Substitutions in a nanobody directed at the SCART1 SRCR domain

Target, the SRCR domain of the human scavenger receptor SCART1: LRLAYRHSTCDGVVLVRHHGAWGYVCNQEWTLAEASVVCRQLGCGPAVGAPKYVPLPGEMAQPWLHNVSCRGNESSLWECSLGSWCQSPCPHAWVVVALCS

Starting nanobody: QVQLVESGGGLVQAGGSLRLSCAASGSSFILATLGWYRQAPGKERELVAAINNYDFTRYADSVKGRFTISRDNAKNTVYLQMNSLKPEDTAVYYCNFKEYDSEGSYDNSKEYWGKGTPVTVSS

The site is made of target loops: Tyr5 to His7, Pro51 to Pro57, and Cys90 to Trp94. The nanobody starts with CDR2 against the first two, CDR1 beside the second, and CDR3 mainly along the third. Numbering is sequential along each chain rather than by an antibody scheme. All structures and outcomes here are computational predictions, untested by experiment. Each mutant is built on the running best and compared with it.

Mutant 1. Ile51Asp in CDR2 with Gly104Asn in CDR3 comes out far behind in the prediction. Binder Ile51 only grazes target Leu56, while Gly104 makes a backbone hydrogen bond with target Ala93. The mutant has no reliable pose. A charge at a hydrophobic position or a side chain crowding that bond could each be responsible.

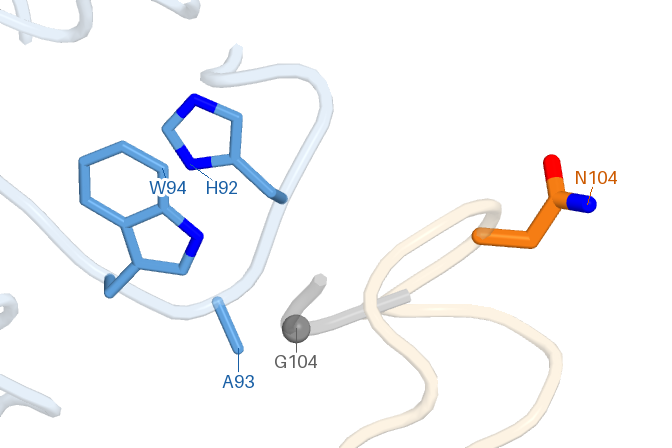
Gly104Asn overlaid on the earlier pose near target His92, Ala93 and Trp94, with the old side chain gray, the new one orange and target residues blue. The close-ups each come from a single predicted structure, whose polar contacts are dashed; only those that persist from model to model count as bonds in the text.

Mutant 2. With Ile51Pro and Tyr54Thr, predicted affinity decreases sharply. Binder Tyr54 lies against target Arg6, Pro51, Tyr53 and Val97 and hydrogen bonds to Arg6 and Asp11. The mutant cannot be placed with confidence. Proline may distort the strand leading into CDR2, but its effect cannot be separated from threonine's.

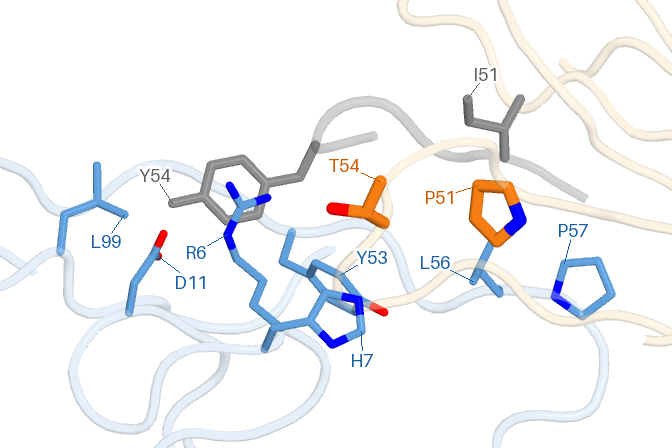
Tyr54Thr and Ile51Pro overlaid on the earlier pose near target Arg6, Asp11, Tyr53 and Leu56.

Mutant 3. Ala50Met is disfavored by the calculation. The small CDR2 alanine rests against target Pro57, and methionine gives no dependable pose, perhaps because the space is too tight for a long side chain.

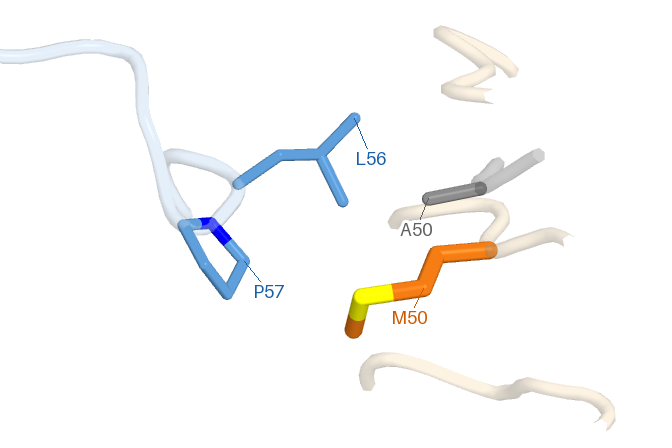
Ala50Met beside target Leu56 and Pro57.

Mutant 4. Predicted binding is reduced by Arg58Tyr with Gly104Asn. Binder Arg58 contacts target Leu56 and Gly58 and hydrogen bonds to the Pro57 backbone. The new pose is uncertain, and with the CDR3 glycine also replaced, the loss cannot be assigned to tyrosine.

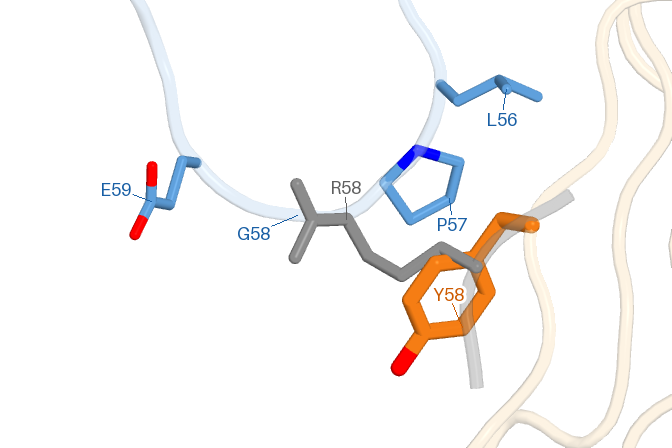
Arg58Tyr near target Leu56, Pro57 and Gly58.

Mutant 5. Leu31Phe in CDR1 comes out behind in the prediction. Leucine sits against target Lys52 and Val54. The mutant finds no convincing pose, so a rigid ring may fit here less well than a branched aliphatic chain.

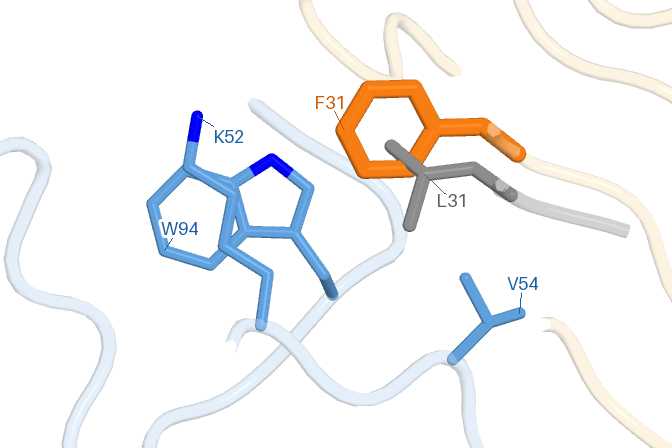
Leu31Phe near target Lys52, Val54 and Trp94.

Mutant 6. The calculation strongly disfavors Phe56Pro with Tyr100Arg. Binder Phe56 covers target Tyr5, Arg6 and Tyr53, and Tyr100 in CDR3 meets target Val54 and Ala93. No trustworthy pose remains, plausibly because aromatic packing is removed from both loops at once.

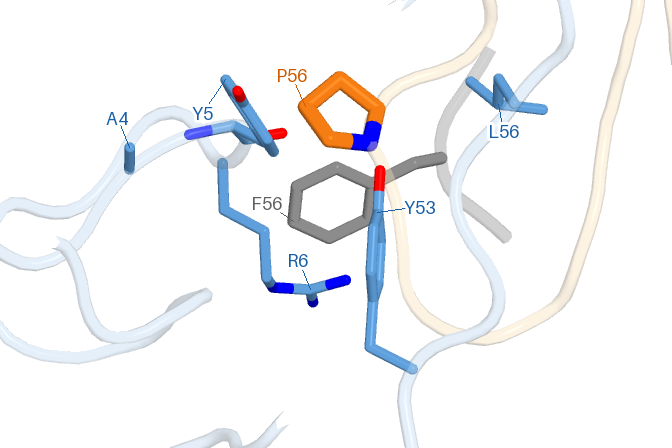
Phe56Pro overlaid on the earlier pose near target Tyr5, Arg6 and Tyr53.

Mutant 7. Predicted affinity decreases with Tyr54Trp and Gly104Asn. Tryptophan lacks the hydroxyl with which tyrosine can reach target Asp11, but the pose is too uncertain to show what it does. Gly104Asn is again present and may itself be the liability.

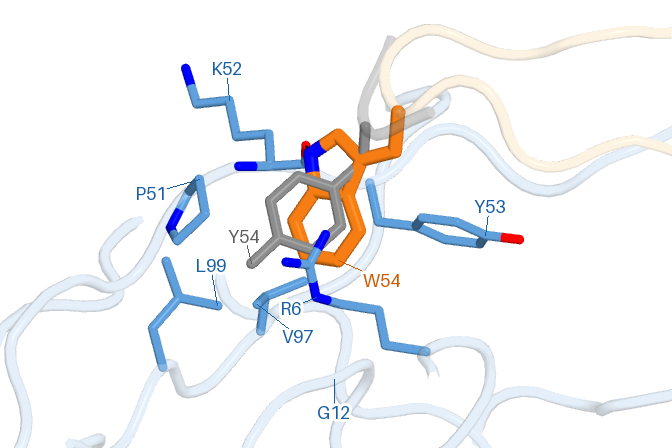
Tyr54Trp near target Arg6, Pro51, Tyr53 and Val97.

Mutant 8. Thr33Phe with Gly104Pro is disfavored by the calculation. Thr33 in CDR1 touches target Val54, where a ring may be too large, and proline has no amide hydrogen to offer the target backbone around Ala93. Without a reliable pose, both explanations stay open.

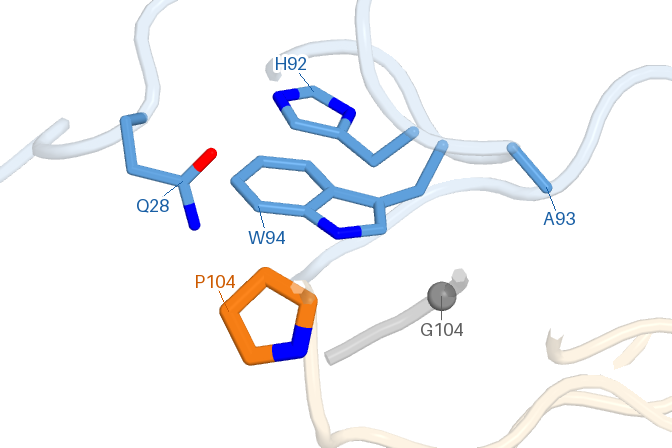
Gly104Pro overlaid on the earlier pose near target His92, Ala93 and Trp94.

Mutant 9. Asn53Arg with Glu103Val reduces predicted binding greatly. Binder Asn53 hydrogen bonds to the backbone of target Lys52 and Val54, and the Glu103 backbone bonds to target Trp94. The mutant's placement is unresolved. Arginine is probably too long to reproduce the asparagine's bonds, though valine may contribute.

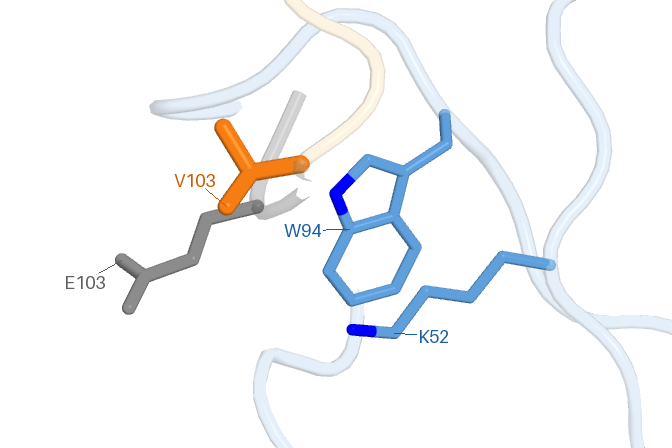
Glu103Val near target Lys52 and Trp94.

Mutant 10. Tyr54Asp with Thr57Glu comes out ahead in the prediction. Binder Asp54 trades the tyrosine's broad packing for a salt bridge with target Arg6, while Glu57, like threonine, merely brushes target Leu56. Elsewhere, binder Leu47 reaches target Pro57, Phe56 shifts from target Tyr5 to His7, and Tyr106 gains a backbone bond with target Pro91. Binder Thr33 and Tyr100 lose contact with target Val54. The salt bridge is the likeliest cause, although it is not isolated. Both substitutions enter the running best.

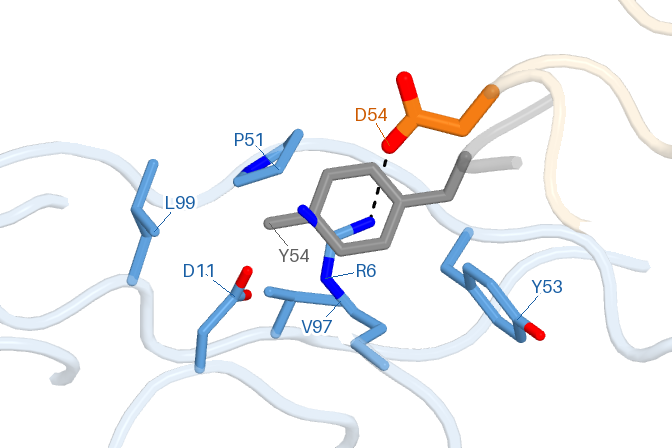
Tyr54Asp near target Arg6, Asp11, Pro51 and Tyr53.

Mutant 11. Predicted affinity increases with Arg58Trp. Arginine's hydrogen bond to the target Pro57 backbone and its contact with target Gly58 give way to an indole lying on Leu56 and Pro57, and binder Ala50 no longer touches that proline. A broad ring seems to suit this nonpolar patch better than a flexible, charged chain. Trp58 is carried forward.

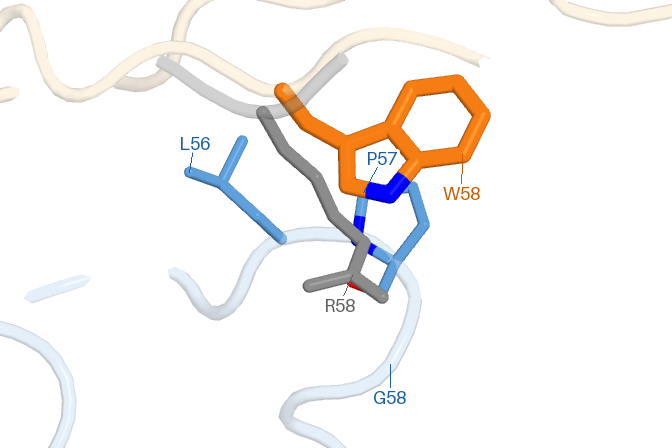
Arg58Trp beside target Leu56, Pro57 and Gly58.

Mutant 12. Phe56Tyr comes out behind in the prediction. The ring still meets target Arg6, His7 and Tyr53, and tyrosine adds a hydrogen bond to His7. The contacts do not explain the loss, though stripping water from the hydroxyl may cost more than the bond returns.

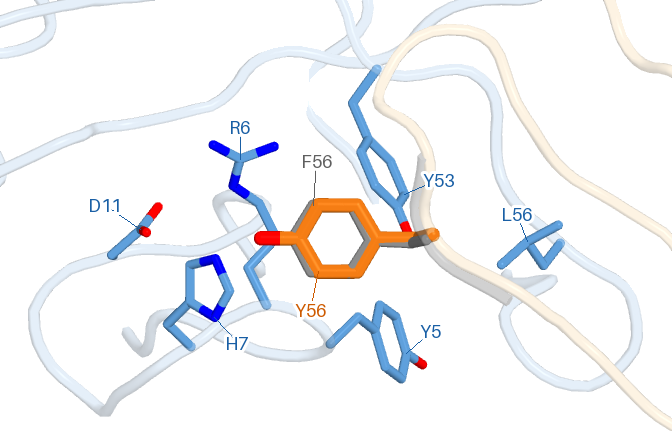
Phe56Tyr near target Arg6, His7 and Tyr53.

Mutant 13. With Asp54Lys, predicted binding is greatly reduced. The salt bridge partner of target Arg6 becomes a like charge, and no credible pose is found. This single substitution supports the inference that charge matters at binder position 54.

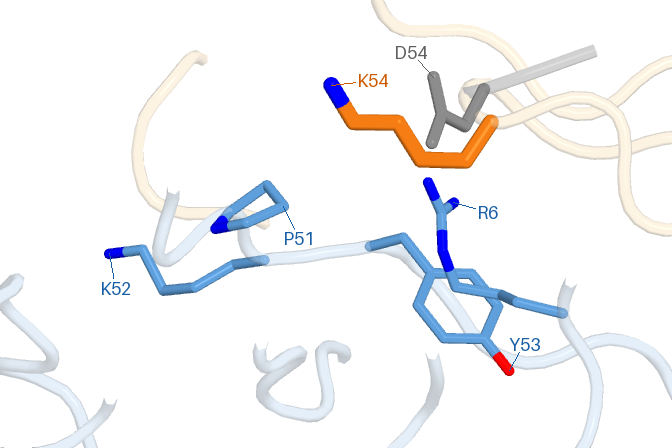
Asp54Lys near target Arg6, Pro51 and Tyr53.

Mutant 14. Gly104Tyr with Tyr106Phe is strongly disfavored by the calculation. In the running best, Gly104 bonds to the target Ala93 backbone, and Tyr106 bonds to the Pro91 backbone and lies along Pro91, His92 and Ala93. Now Tyr104 only skims target Pro91 and His92, and Phe106 hardly reaches Cys90. Binder Ser102 and Glu103 also lose their backbone bonds to target Lys52 and Trp94. Bulk at 104 probably pushes CDR3 away, though neither substitution is tested alone.

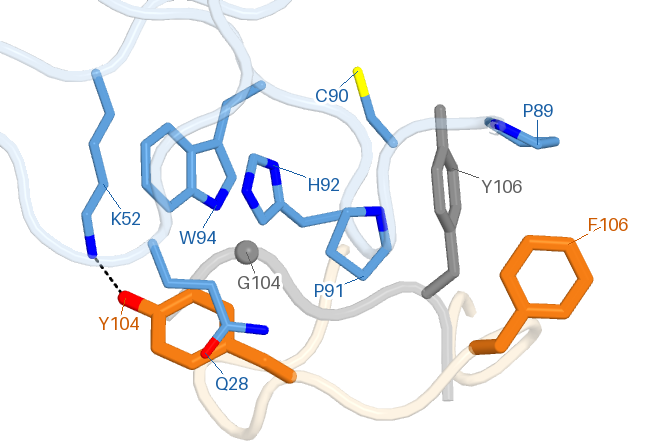
Tyr106Phe and Gly104Tyr, with the old binder overlaid on the new pose, near target Cys90, Pro91, His92 and Trp94.

Mutant 15. Predicted binding is improved by Ile51Leu with Tyr106Ile. Binder Ile106 keeps the tyrosine's backbone bond to target Pro91 and its packing along Pro91, His92 and Ala93, so a ring appears unnecessary. Leu51 has no persistent target contact, and binder Thr33 regains target Val54. These small shifts do not reveal which substitution helps. Both join the running best.

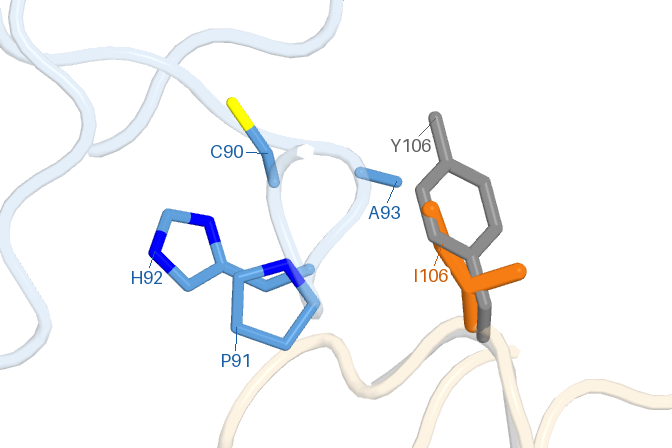
Tyr106Ile beside target Pro91, His92 and Ala93.

Mutant 16. Asn52Lys with Ser105Arg falls far behind in the prediction. Binder Asn52 hydrogen bonds to the target Val54 backbone and touches Leu56, whereas Ser105 is only marginally near target Pro91 and His92. The mutant has no settled pose. Losing the asparagine's bond may matter, as may adding positive charge at a site that holds Arg6 and Lys52.

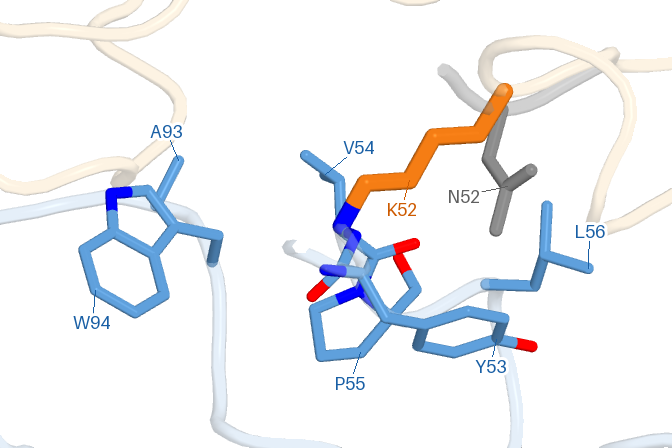
Asn52Lys overlaid on the earlier pose near target Tyr53, Val54 and Leu56.

Mutant 17. Asn53Gln brings a large decrease in predicted affinity. Glutamine keeps the hydrogen bond to the target Lys52 backbone but loses both the bond to Val54 and the packing against it. One extra methylene apparently moves the amide out of position to bridge these residues.

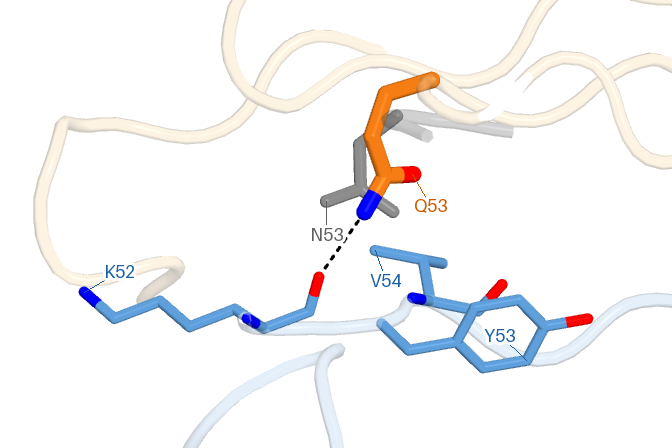
Asn53Gln beside target Lys52, Tyr53 and Val54.

The overall best is mutant 15, which carries Ile51Leu, Tyr54Asp, Thr57Glu, Arg58Trp and Tyr106Ile. It comes out far ahead of the starting nanobody in the prediction, with moderate confidence in the modelled interface.

Final nanobody: QVQLVESGGGLVQAGGSLRLSCAASGSSFILATLGWYRQAPGKERELVAALNNDDFEWYADSVKGRFTISRDNAKNTVYLQMNSLKPEDTAVYYCNFKEYDSEGSIDNSKEYWGKGTPVTVSS

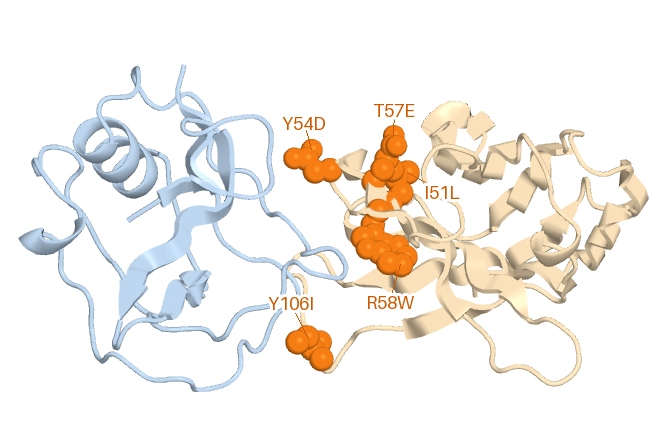
The final complex, with the target pale blue, the binder pale orange and side chains that differ from the start as orange spheres.

For this target, the predictions favor a CDR2 with short amides at 52 and 53 to bond to the backbone of target Lys52 and Val54, an acid at 54 facing target Arg6, phenylalanine at 56 against target Arg6, His7 and Tyr53, and tryptophan at 58 over target Leu56 and Pro57. Binder Thr33 and Tyr100 add packing on target Val54 and Ala93, respectively. CDR3 holds on largely through the backbone of residues 102 to 104 and 106, with isoleucine sufficient to cover target Pro91 to Ala93. Glycine looks safest at 104, since every mutant replacing it is disfavored, though always alongside another substitution.

The clearest things to avoid, according to the predictions, are a longer side chain at binder position 53, a positive charge at 54, a hydroxyl on the ring at 56, and added bulk such as Phe31 or Met50.